Study notes: fitting a small helical binder to the tetracycline repressor

How does a small protein grip a surface that is mostly greasy and aromatic, yet edged with charge? That is the problem posed by this site on the tetracycline repressor protein class D from Nitrincola nitratireducens. Its helices present tyrosine, phenylalanine, tryptophan, valine and isoleucine side chains, with lysine, arginine, aspartate and polar groups among them. A binder must cover the greasy parts while giving the polar groups suitable partners. The structures and the outcomes below are all computed, not measured, so real binding remains unknown.

Target sequence: MMSNQKQHYHHGDLYKSLLDAATKLLREGGVEALSMRKLADRVGVSRMAPYHHFKDKNDLLCAIAEQGFRLQEGCLSECEVLPTAAALKTYVLTYIRFSQEHAETYDLMFGRDIWKTGVPTESLKQVSKVTFKRWLDWIERLQRERVLSADDSA

The binder is an 81-residue minibinder, in which two helices and nearby loops supply the contacts. It is the first parent sequence, and each variant is compared with the parent of its moment.

Starting binder sequence: MSARRLSVRVWREGDEWVAQRRGGRPLRRRDRETAELAAYLDVLEARGRNPSGAYSEEANRHDAVAAYVLASYLELRERQR

Predicted complex (target, then binder):
Amino acid sequence: MMSNQKQHYHHGDLYKSLLDAATKLLREGGVEALSMRKLADRVGVSRMAPYHHFKDKNDLLCAIAEQGFRLQEGCLSECEVLPTAAALKTYVLTYIRFSQEHAETYDLMFGRDIWKTGVPTESLKQVSKVTFKRWLDWIERLQRERVLSADDSA
Amino acid sequence: MSARRLSVRVWREGDEWVAQRRGGRPLRRRDRETAELAAYLDVLEARGRNPSGAYSEEANRHDAVAAYVLASYLELRERQR
Repeated sequence: MMSNQKQHYHHGDLYKSLLDAATKLLREGGVEALSMRKLADRVGVSRMAPYHHFKDKNDLLCAIAEQGFRLQEGCLSECEVLPTAAALKTYVLTYIRFSQEHAETYDLMFGRDIWKTGVPTESLKQVSKVTFKRWLDWIERLQRERVLSADDSA
Repeated sequence: MSARRLSVRVWREGDEWVAQRRGGRPLRRRDRETAELAAYLDVLEARGRNPSGAYSEEANRHDAVAAYVLASYLELRERQR
């Protein structure tokens, strides 16, 4: 499965720079410190430049959250190659560690700014839903493996 | 030493391993891994019990799944020993 991330033909460097700067602003002062104007100022571009990539602040917040889910999806893909109980444990510990190391991104992924008071994009809804389904599928595979091992010991 | 380590501490007392999240009770197990995982499960469950304005239904759902997975893994480990 390919992520929704695309090569940016016109503004690749700008897109990444905007996300990196937005994440920093978020760490420094939370969601309230983040604005499209402050973002443009931080990156050193025109006030209209961020709107080439993000319709508004809500879109920007959703893009940051989506990036967080794409990282989790990558970890899941690595664990799926090794469908063991230890791999499942490692994935969960990675999730917990992420929530502590990248609290600002975690809070967007699972917090009220998008899911209650904001409007999640379709891309964000899809990646979070797919990630959840993959967790459930992986648990089911693990349960089957344990059952097969018990049958084999007979 | 890291901020992540300060949220869950793990140490040995005699023949037992002790693990503790910030604000939680110490949890005791015979091996280090099981003690540490029990403390991380406690972290997830404590976050689920605090439905402040910072948590949404989506956040609770994902934390609940992580807690379920970790609890299931712990049961597996205890059954296999």

Problem: Tyr73 sits on the binder's second helix. What does the mutation tyrosine 73 to arginine do?

Solution: The variant is a far poorer predicted binder, so the parent sequence stays. In the parent, Tyr73 lies against the target's Ala85 and Lys89. The model finds no trustworthy arrangement for the variant, so its new contacts cannot be read. A likely reason is that arginine brings positive charge near Lys89 and gives up the aromatic ring.

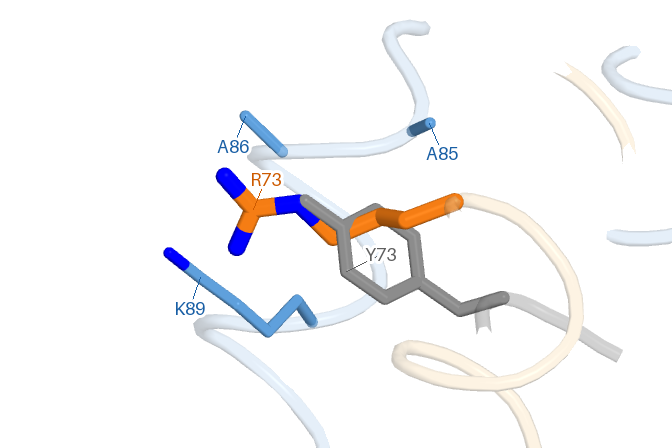
Tyrosine 73 to arginine, laid onto the earlier design's pose, with the old side chain gray, the new one orange and the target's Ala85, Ala86 and Lys89 blue. The close-ups each come from a single predicted structure, whose polar contacts are dashed; the discussion ignores those that don't recur across predictions.

Problem: One position earlier, Ser72 has no steady contact with the target. What follows from serine 72 to arginine?

Solution: Predicted binding is stronger, and Arg72 is carried forward in the new parent sequence. Arg72 itself only just reaches the target's Leu88. The whole pose shifts, however: the binder's Leu6 now meets Ser99 and Tyr40 hydrogen-bonds to Gln100, while Leu37, Tyr40 and Leu44 each lose a greasy contact. The gain may come from this resettling rather than from the arginine's own touch.

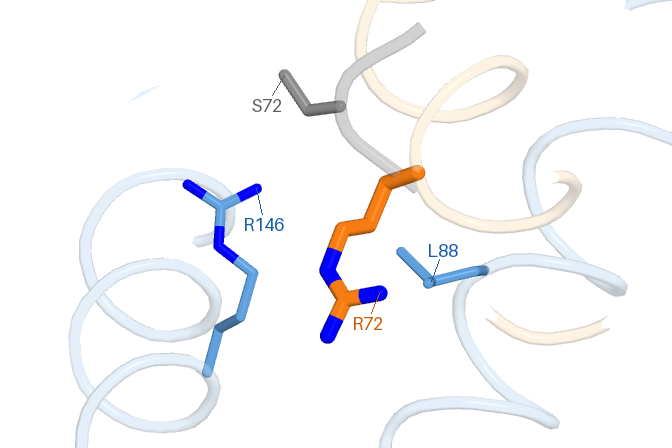
Serine 72 to arginine, shown with the target's Leu88 and Arg146.

Problem: Tyr40 is on the first helix. Can a smaller ring serve there, as in tyrosine 40 to histidine?

Solution: By the model, this variant is less likely to bind, and the parent is kept. Tyr40 rests on the target's Ile96 and hydrogen-bonds to Gln100. His40 keeps Ile96 and adds Tyr95 but loses the bond to Gln100, and Leu6 loses its backbone bond to the same residue. The lost polar link plausibly outweighs the added contact.

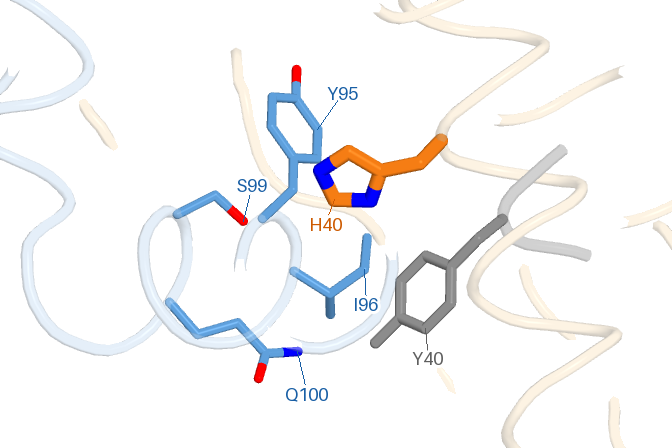
Tyrosine 40 to histidine, shown with the target's Tyr95, Ile96, Ser99 and Gln100.

Problem: Ala66 is a small residue in the middle of the second helix. Does a large aromatic do more, as in alanine 66 to tyrosine?

Solution: No; it is predicted to bind worse, and Ala66 stays. The alanine touches the target's Tyr91 and Tyr95. The tyrosine keeps both, adds Trp135 and gains a hydrogen bond to Tyr91. The contacts therefore look richer and do not explain the loss.

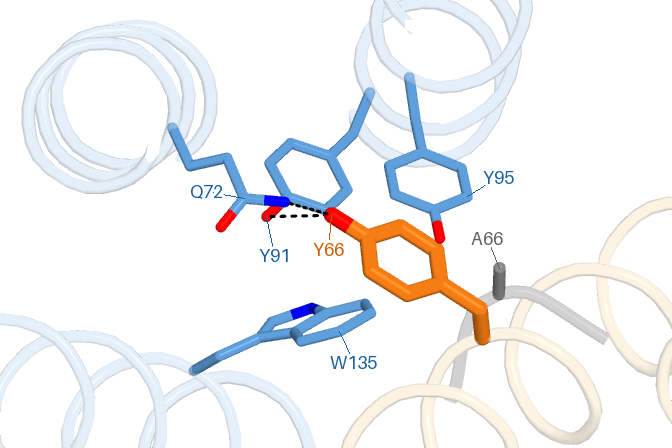
Alanine 66 to tyrosine, shown with the target's Gln72, Tyr91, Tyr95 and Trp135.

Problem: Two loop residues change together: leucine 6 to proline and glycine 53 to glutamine. How does the pair fare?

Solution: The model sees no real difference, so the parent sequence stands. Leu6 had touched the target's Tyr95, Ile96 and Ser99 and bonded to Gln100 through its backbone; Pro6 has no steady contact. Gly53 loses a backbone bond to Arg112, which Gln53 only grazes. The pose shifts, and new contacts, such as Ser7 bonding to Gln100, may make up for the losses. The two effects cannot be separated.

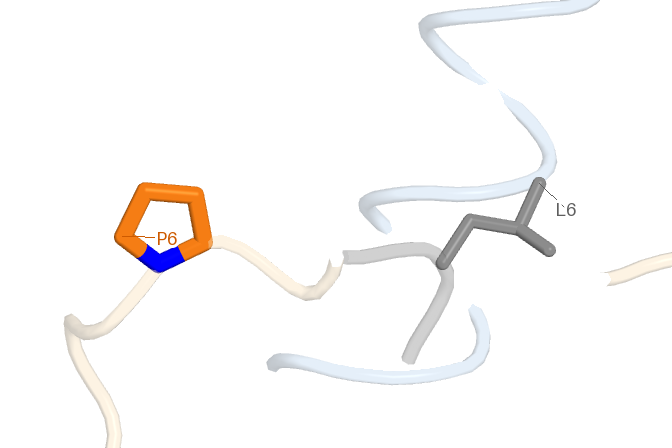
Leucine 6 to proline, with the old binder laid onto the new pose and no target residue close enough to be drawn.

Problem: Tyr68 is on the second helix. Can a polar, non-aromatic side chain replace it, as in tyrosine 68 to glutamine?

Solution: This is a poorer predicted binder, and the mutation is dropped. Tyr68 lies on the target's Ile139 and hydrogen-bonds to Gln143, whereas Gln68 holds no steady contact. Val65 gains neighbors as the pose shifts, but apparently not enough. Tyrosine probably suits this spot because it offers both a greasy ring and a polar hydroxyl.

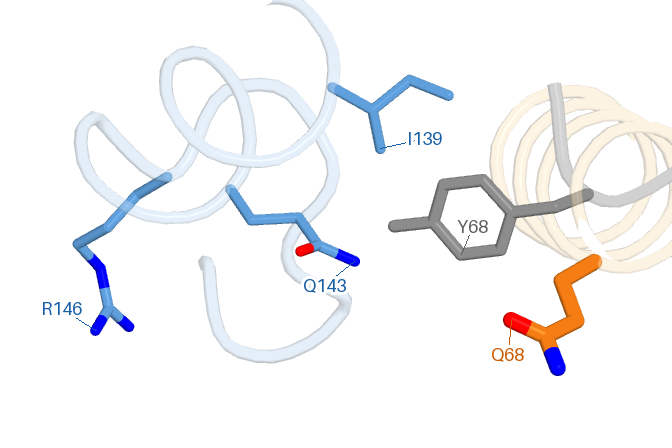
Tyrosine 68 to glutamine, shown with the target's Ile139, Gln143 and Arg146.

Problem: Near the end of the second helix, what does leucine 76 to phenylalanine change?

Solution: Essentially nothing in predicted binding, and the parent is retained. Both side chains rest on the target's Ala85. One greasy group stands in for another, and the larger ring finds no additional partner.

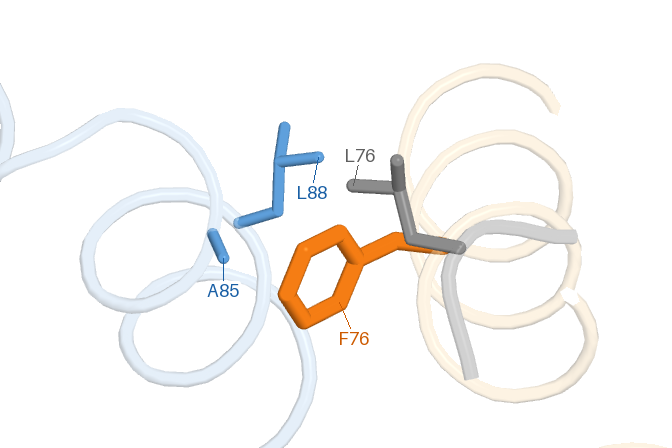
Leucine 76 to phenylalanine, shown with the target's Ala85 and Leu88.

Problem: Position 66 is tested again, this time with less bulk: alanine 66 to glycine. Is the methyl group needed?

Solution: It seems so, since predicted binding is weaker and Ala66 remains. The alanine's contacts with the target's Tyr91 and Tyr95 vanish, and His62 gaining Trp135 does not make up for them. The likely reason is simply the missing greasy methyl.

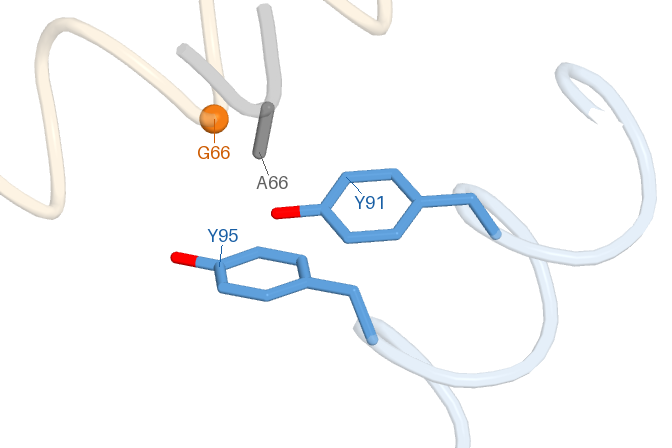
Alanine 66 to glycine, shown with the target's Tyr91 and Tyr95.

Problem: Two mutations on the second helix arrive together: alanine 59 to valine and tyrosine 73 to serine. What becomes of the interface?

Solution: The variant is far less likely to bind, by the model, and neither mutation is kept. Ala59 had touched the target's Phe110, and Tyr73 had covered Leu88 and Lys89. No reliable pose emerges, so the new contacts are unknown. Losing the aromatic ring at 73 may contribute, but the pair cannot be untangled.

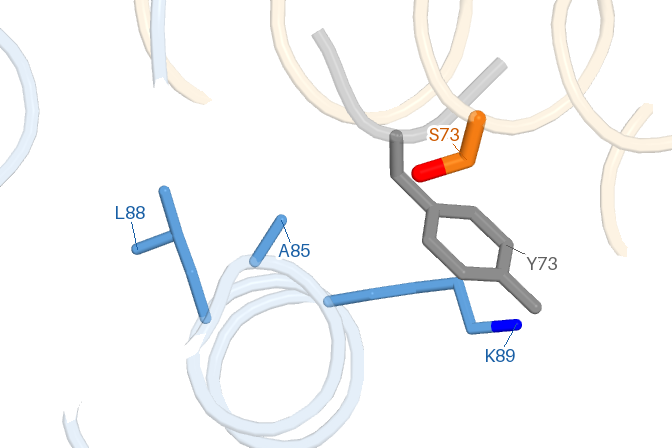
Tyrosine 73 to serine, shown with the target's Ala85, Leu88 and Lys89.

Problem: His62 faces two target phenylalanines. What does histidine 62 to tyrosine do?

Solution: It is predicted to bind better, and Tyr62 enters the parent sequence. The histidine touches the target's Phe110 and Phe132. The tyrosine keeps both, adds Tyr95 and Trp135, and hydrogen-bonds to the backbone of Phe132. A larger aromatic plausibly suits this ring-rich patch, although the pose also shifts and Tyr40 gives up its bond to Gln100.

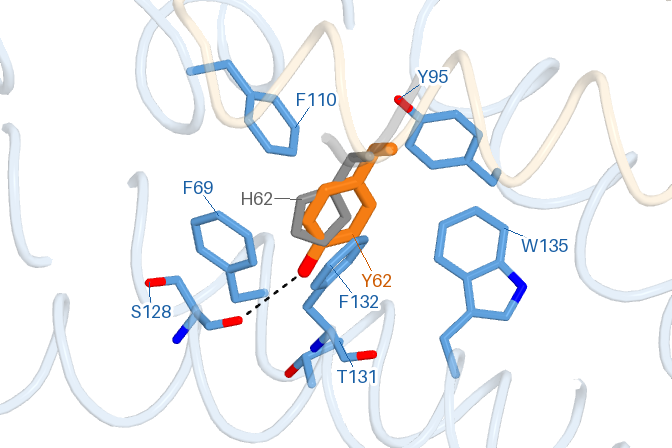
Histidine 62 to tyrosine, shown with the target's Phe69, Tyr95, Phe110, Ser128, Thr131, Phe132 and Trp135.

Problem: Leu70 touches the target's Val92. How much does a slight trim matter, as in leucine 70 to valine?

Solution: A great deal: this is a far poorer predicted binder, and Leu70 stays. Val70 still reaches Val92, but the pose shifts, and contacts by Ser7, Leu37 and Tyr40 disappear while others form. The shorter side chain may fill the space less well.

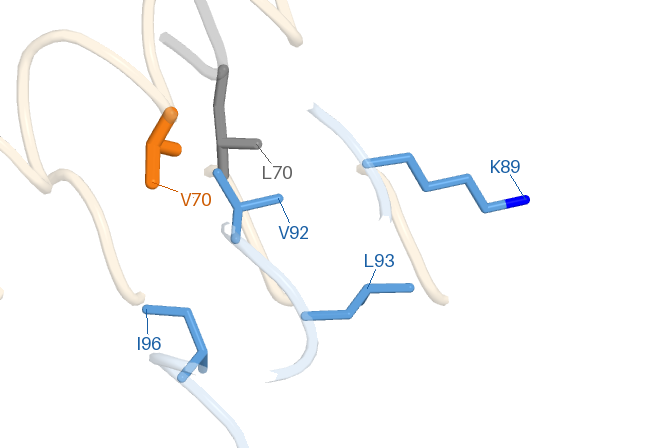
Leucine 70 to valine, shown with the target's Lys89, Val92, Leu93 and Ile96.

Problem: Alanine 54 to arginine, in the loop between the helices, is paired with alanine 59 to tyrosine. Does the extra size help?

Solution: Predicted binding is about level with the parent, which is kept. Arg54, like Ala54, makes only fleeting contact. Tyr59 keeps the target's Phe110 and adds Trp115, while elsewhere Ser7 loses its bond to Gln100. Gains and losses may cancel, and neither mutation can be judged alone.

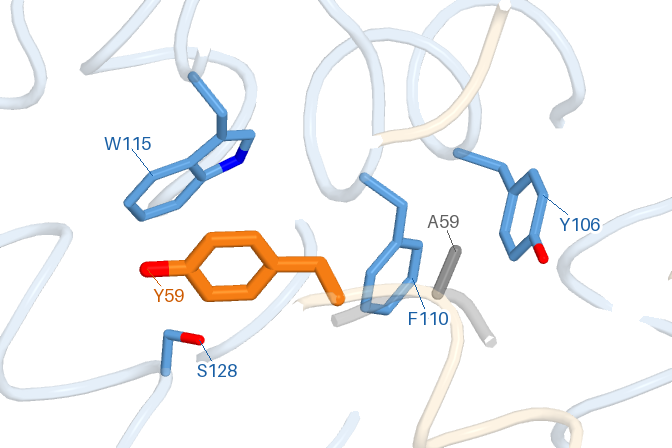
Alanine 59 to tyrosine, shown with the target's Tyr106, Phe110, Trp115 and Ser128.

Problem: Val65 lies against a greasy cluster. Is a longer side chain better, as in valine 65 to methionine?

Solution: The variant is less likely to bind, by the model, so Val65 is retained. Met65 keeps the target's Phe132, Trp135 and Leu136 and adds Ile139. On contacts alone it ought to do at least as well, so they leave the result unexplained.

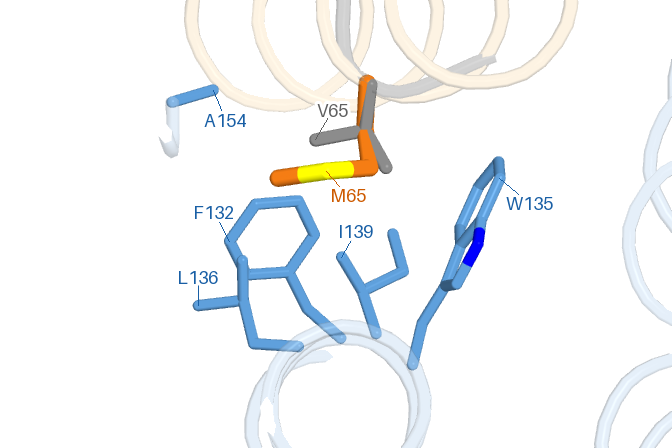
Valine 65 to methionine, shown with the target's Phe132, Trp135, Leu136, Ile139 and Ala154.

Problem: Two arginines are replaced at once: arginine 5 to serine in the first loop and arginine 61 to tyrosine on the second helix. What is the result?

Solution: Predicted binding is weaker, and both arginines stay. Ser5 loses the contact with the target's Glu101, where arginine's positive charge is a natural match. Tyr61 keeps Phe132 and adds Trp135 and Leu136, yet Tyr62 loses its bond to the backbone of Phe132. Which mutation does the harm is not known.

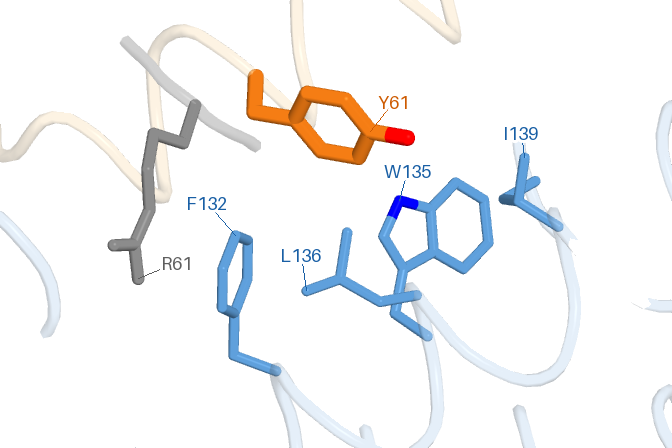
Arginine 61 to tyrosine, shown with the target's Phe132, Trp135, Leu136 and Ile139.

Problem: Alanine 59 to isoleucine comes with leucine 76 to serine. Can the helix accept both?

Solution: Apparently not: the pair is predicted to bind far worse, and the parent holds. Ile59 keeps the target's Phe110 and adds Tyr106, while Ser76 loses Leu76's faint touch on Ala85 and Val147. These small changes do not account for so large a drop, and the blame cannot be assigned.

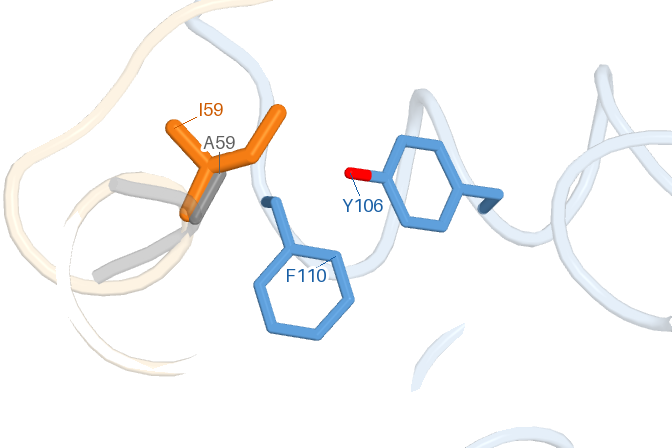
Alanine 59 to isoleucine, shown with the target's Tyr106 and Phe110.

Problem: Position 70 returns, now with a larger aromatic: leucine 70 to phenylalanine. What happens?

Solution: This is a better predicted binder, and Phe70 joins the parent sequence. Leu70 touched only the target's Val92; Phe70 reaches Tyr91, Val92, Tyr95 and Ile96. The pose shifts, costing Glu33 its salt bridge with Lys89. Broader greasy, aromatic contact is the probable reason for the gain.

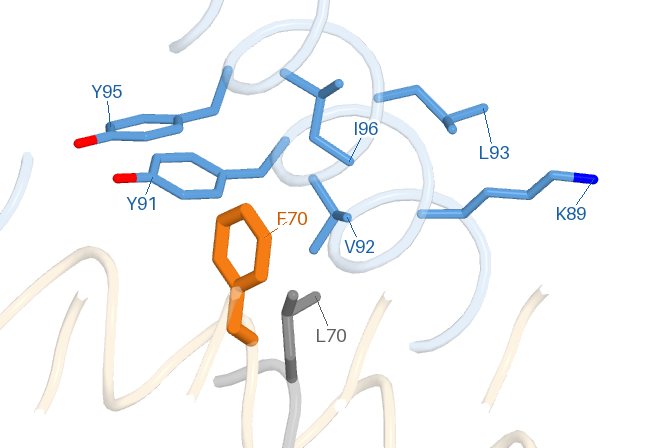
Leucine 70 to phenylalanine, shown with the target's Lys89, Tyr91, Val92, Leu93, Tyr95 and Ile96.

Problem: Can a small greasy residue replace the ring at position 73, as in tyrosine 73 to valine?

Solution: It is a poorer predicted binder, and Tyr73 stays. Valine keeps the target's Leu88 and Val92 but loses Lys89. Nearby, Glu75 loses its salt bridge with Arg146 and Leu76 its contact with Ala85. Valine is probably too small to cover what tyrosine covers.

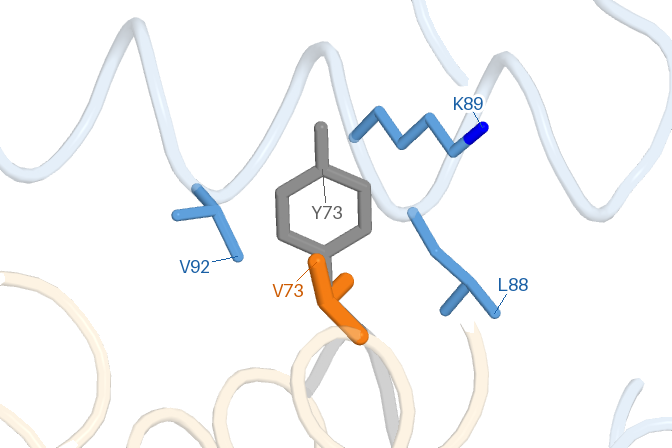
Tyrosine 73 to valine, shown with the target's Leu88, Lys89 and Val92.

Problem: Tyrosine 62 to histidine restores the starting residue, while aspartate 63 to phenylalanine changes its neighbor. How does the pair compare?

Solution: Predicted binding is stronger, and both mutations are adopted. His62 loses the target's Trp135 and the bond to the backbone of Phe132, but keeps Phe69, Phe110, Thr131 and Phe132 and bonds to both the backbone and side chain of Ser128. Asp63 was barely in contact; Phe63 lies on Phe110. Swapping a charge for a ring beside Phe110 may help, but the pair shares the credit.

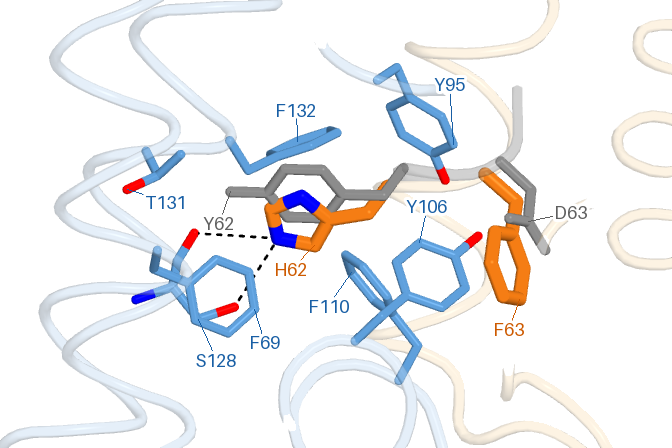
Tyrosine 62 to histidine and aspartate 63 to phenylalanine, shown with the target's Phe69, Tyr95, Tyr106, Phe110, Ser128, Thr131 and Phe132.

This last parent is the best design overall, a far better predicted binder than the start. It differs from the starting sequence by Phe63, Phe70 and Arg72.

Final binder sequence: MSARRLSVRVWREGDEWVAQRRGGRPLRRRDRETAELAAYLDVLEARGRNPSGAYSEEANRHFAVAAYVFARYLELRERQR

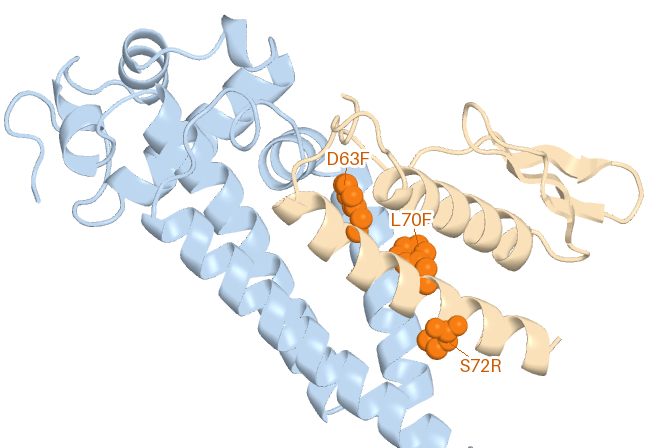
The whole final complex, with the target pale blue, the binder pale orange and the side chains that differ from the start shown as orange spheres.

What does this target want from a binder? The predictions favor a second helix that carries most of the interface. At position 70 they favor greasy bulk: phenylalanine over leucine, and leucine over valine. Position 73 favors tyrosine; arginine and valine both do worse alone, and serine does worse in a pair. Tyr68 and Tyr40 are favored over the single polar replacements tried, each joining ring contact to a hydrogen bond in the parent.

Fit matters as much as size. Ala66 is favored over both glycine and tyrosine, and Val65 over methionine, even where the larger residue gains contacts. Position 62 accepts histidine or tyrosine, with the better choice perhaps depending on whether residue 63 is aspartate or phenylalanine. Arg72 is favored over serine, though its direct contact is slight when introduced.

Some lessons stay open. Position 76 takes leucine or phenylalanine equally well, while serine is tested only in a failing pair. Position 59 gives mixed results in pairs, so alanine is the cautious choice. Keeping Arg5 and Arg61 is also cautious, since they are replaced only together. Above all, the predictions advise against trimming greasy side chains at 70 and 73, placing positive charge at 73, or trusting a longer list of contacts as proof of a better binder.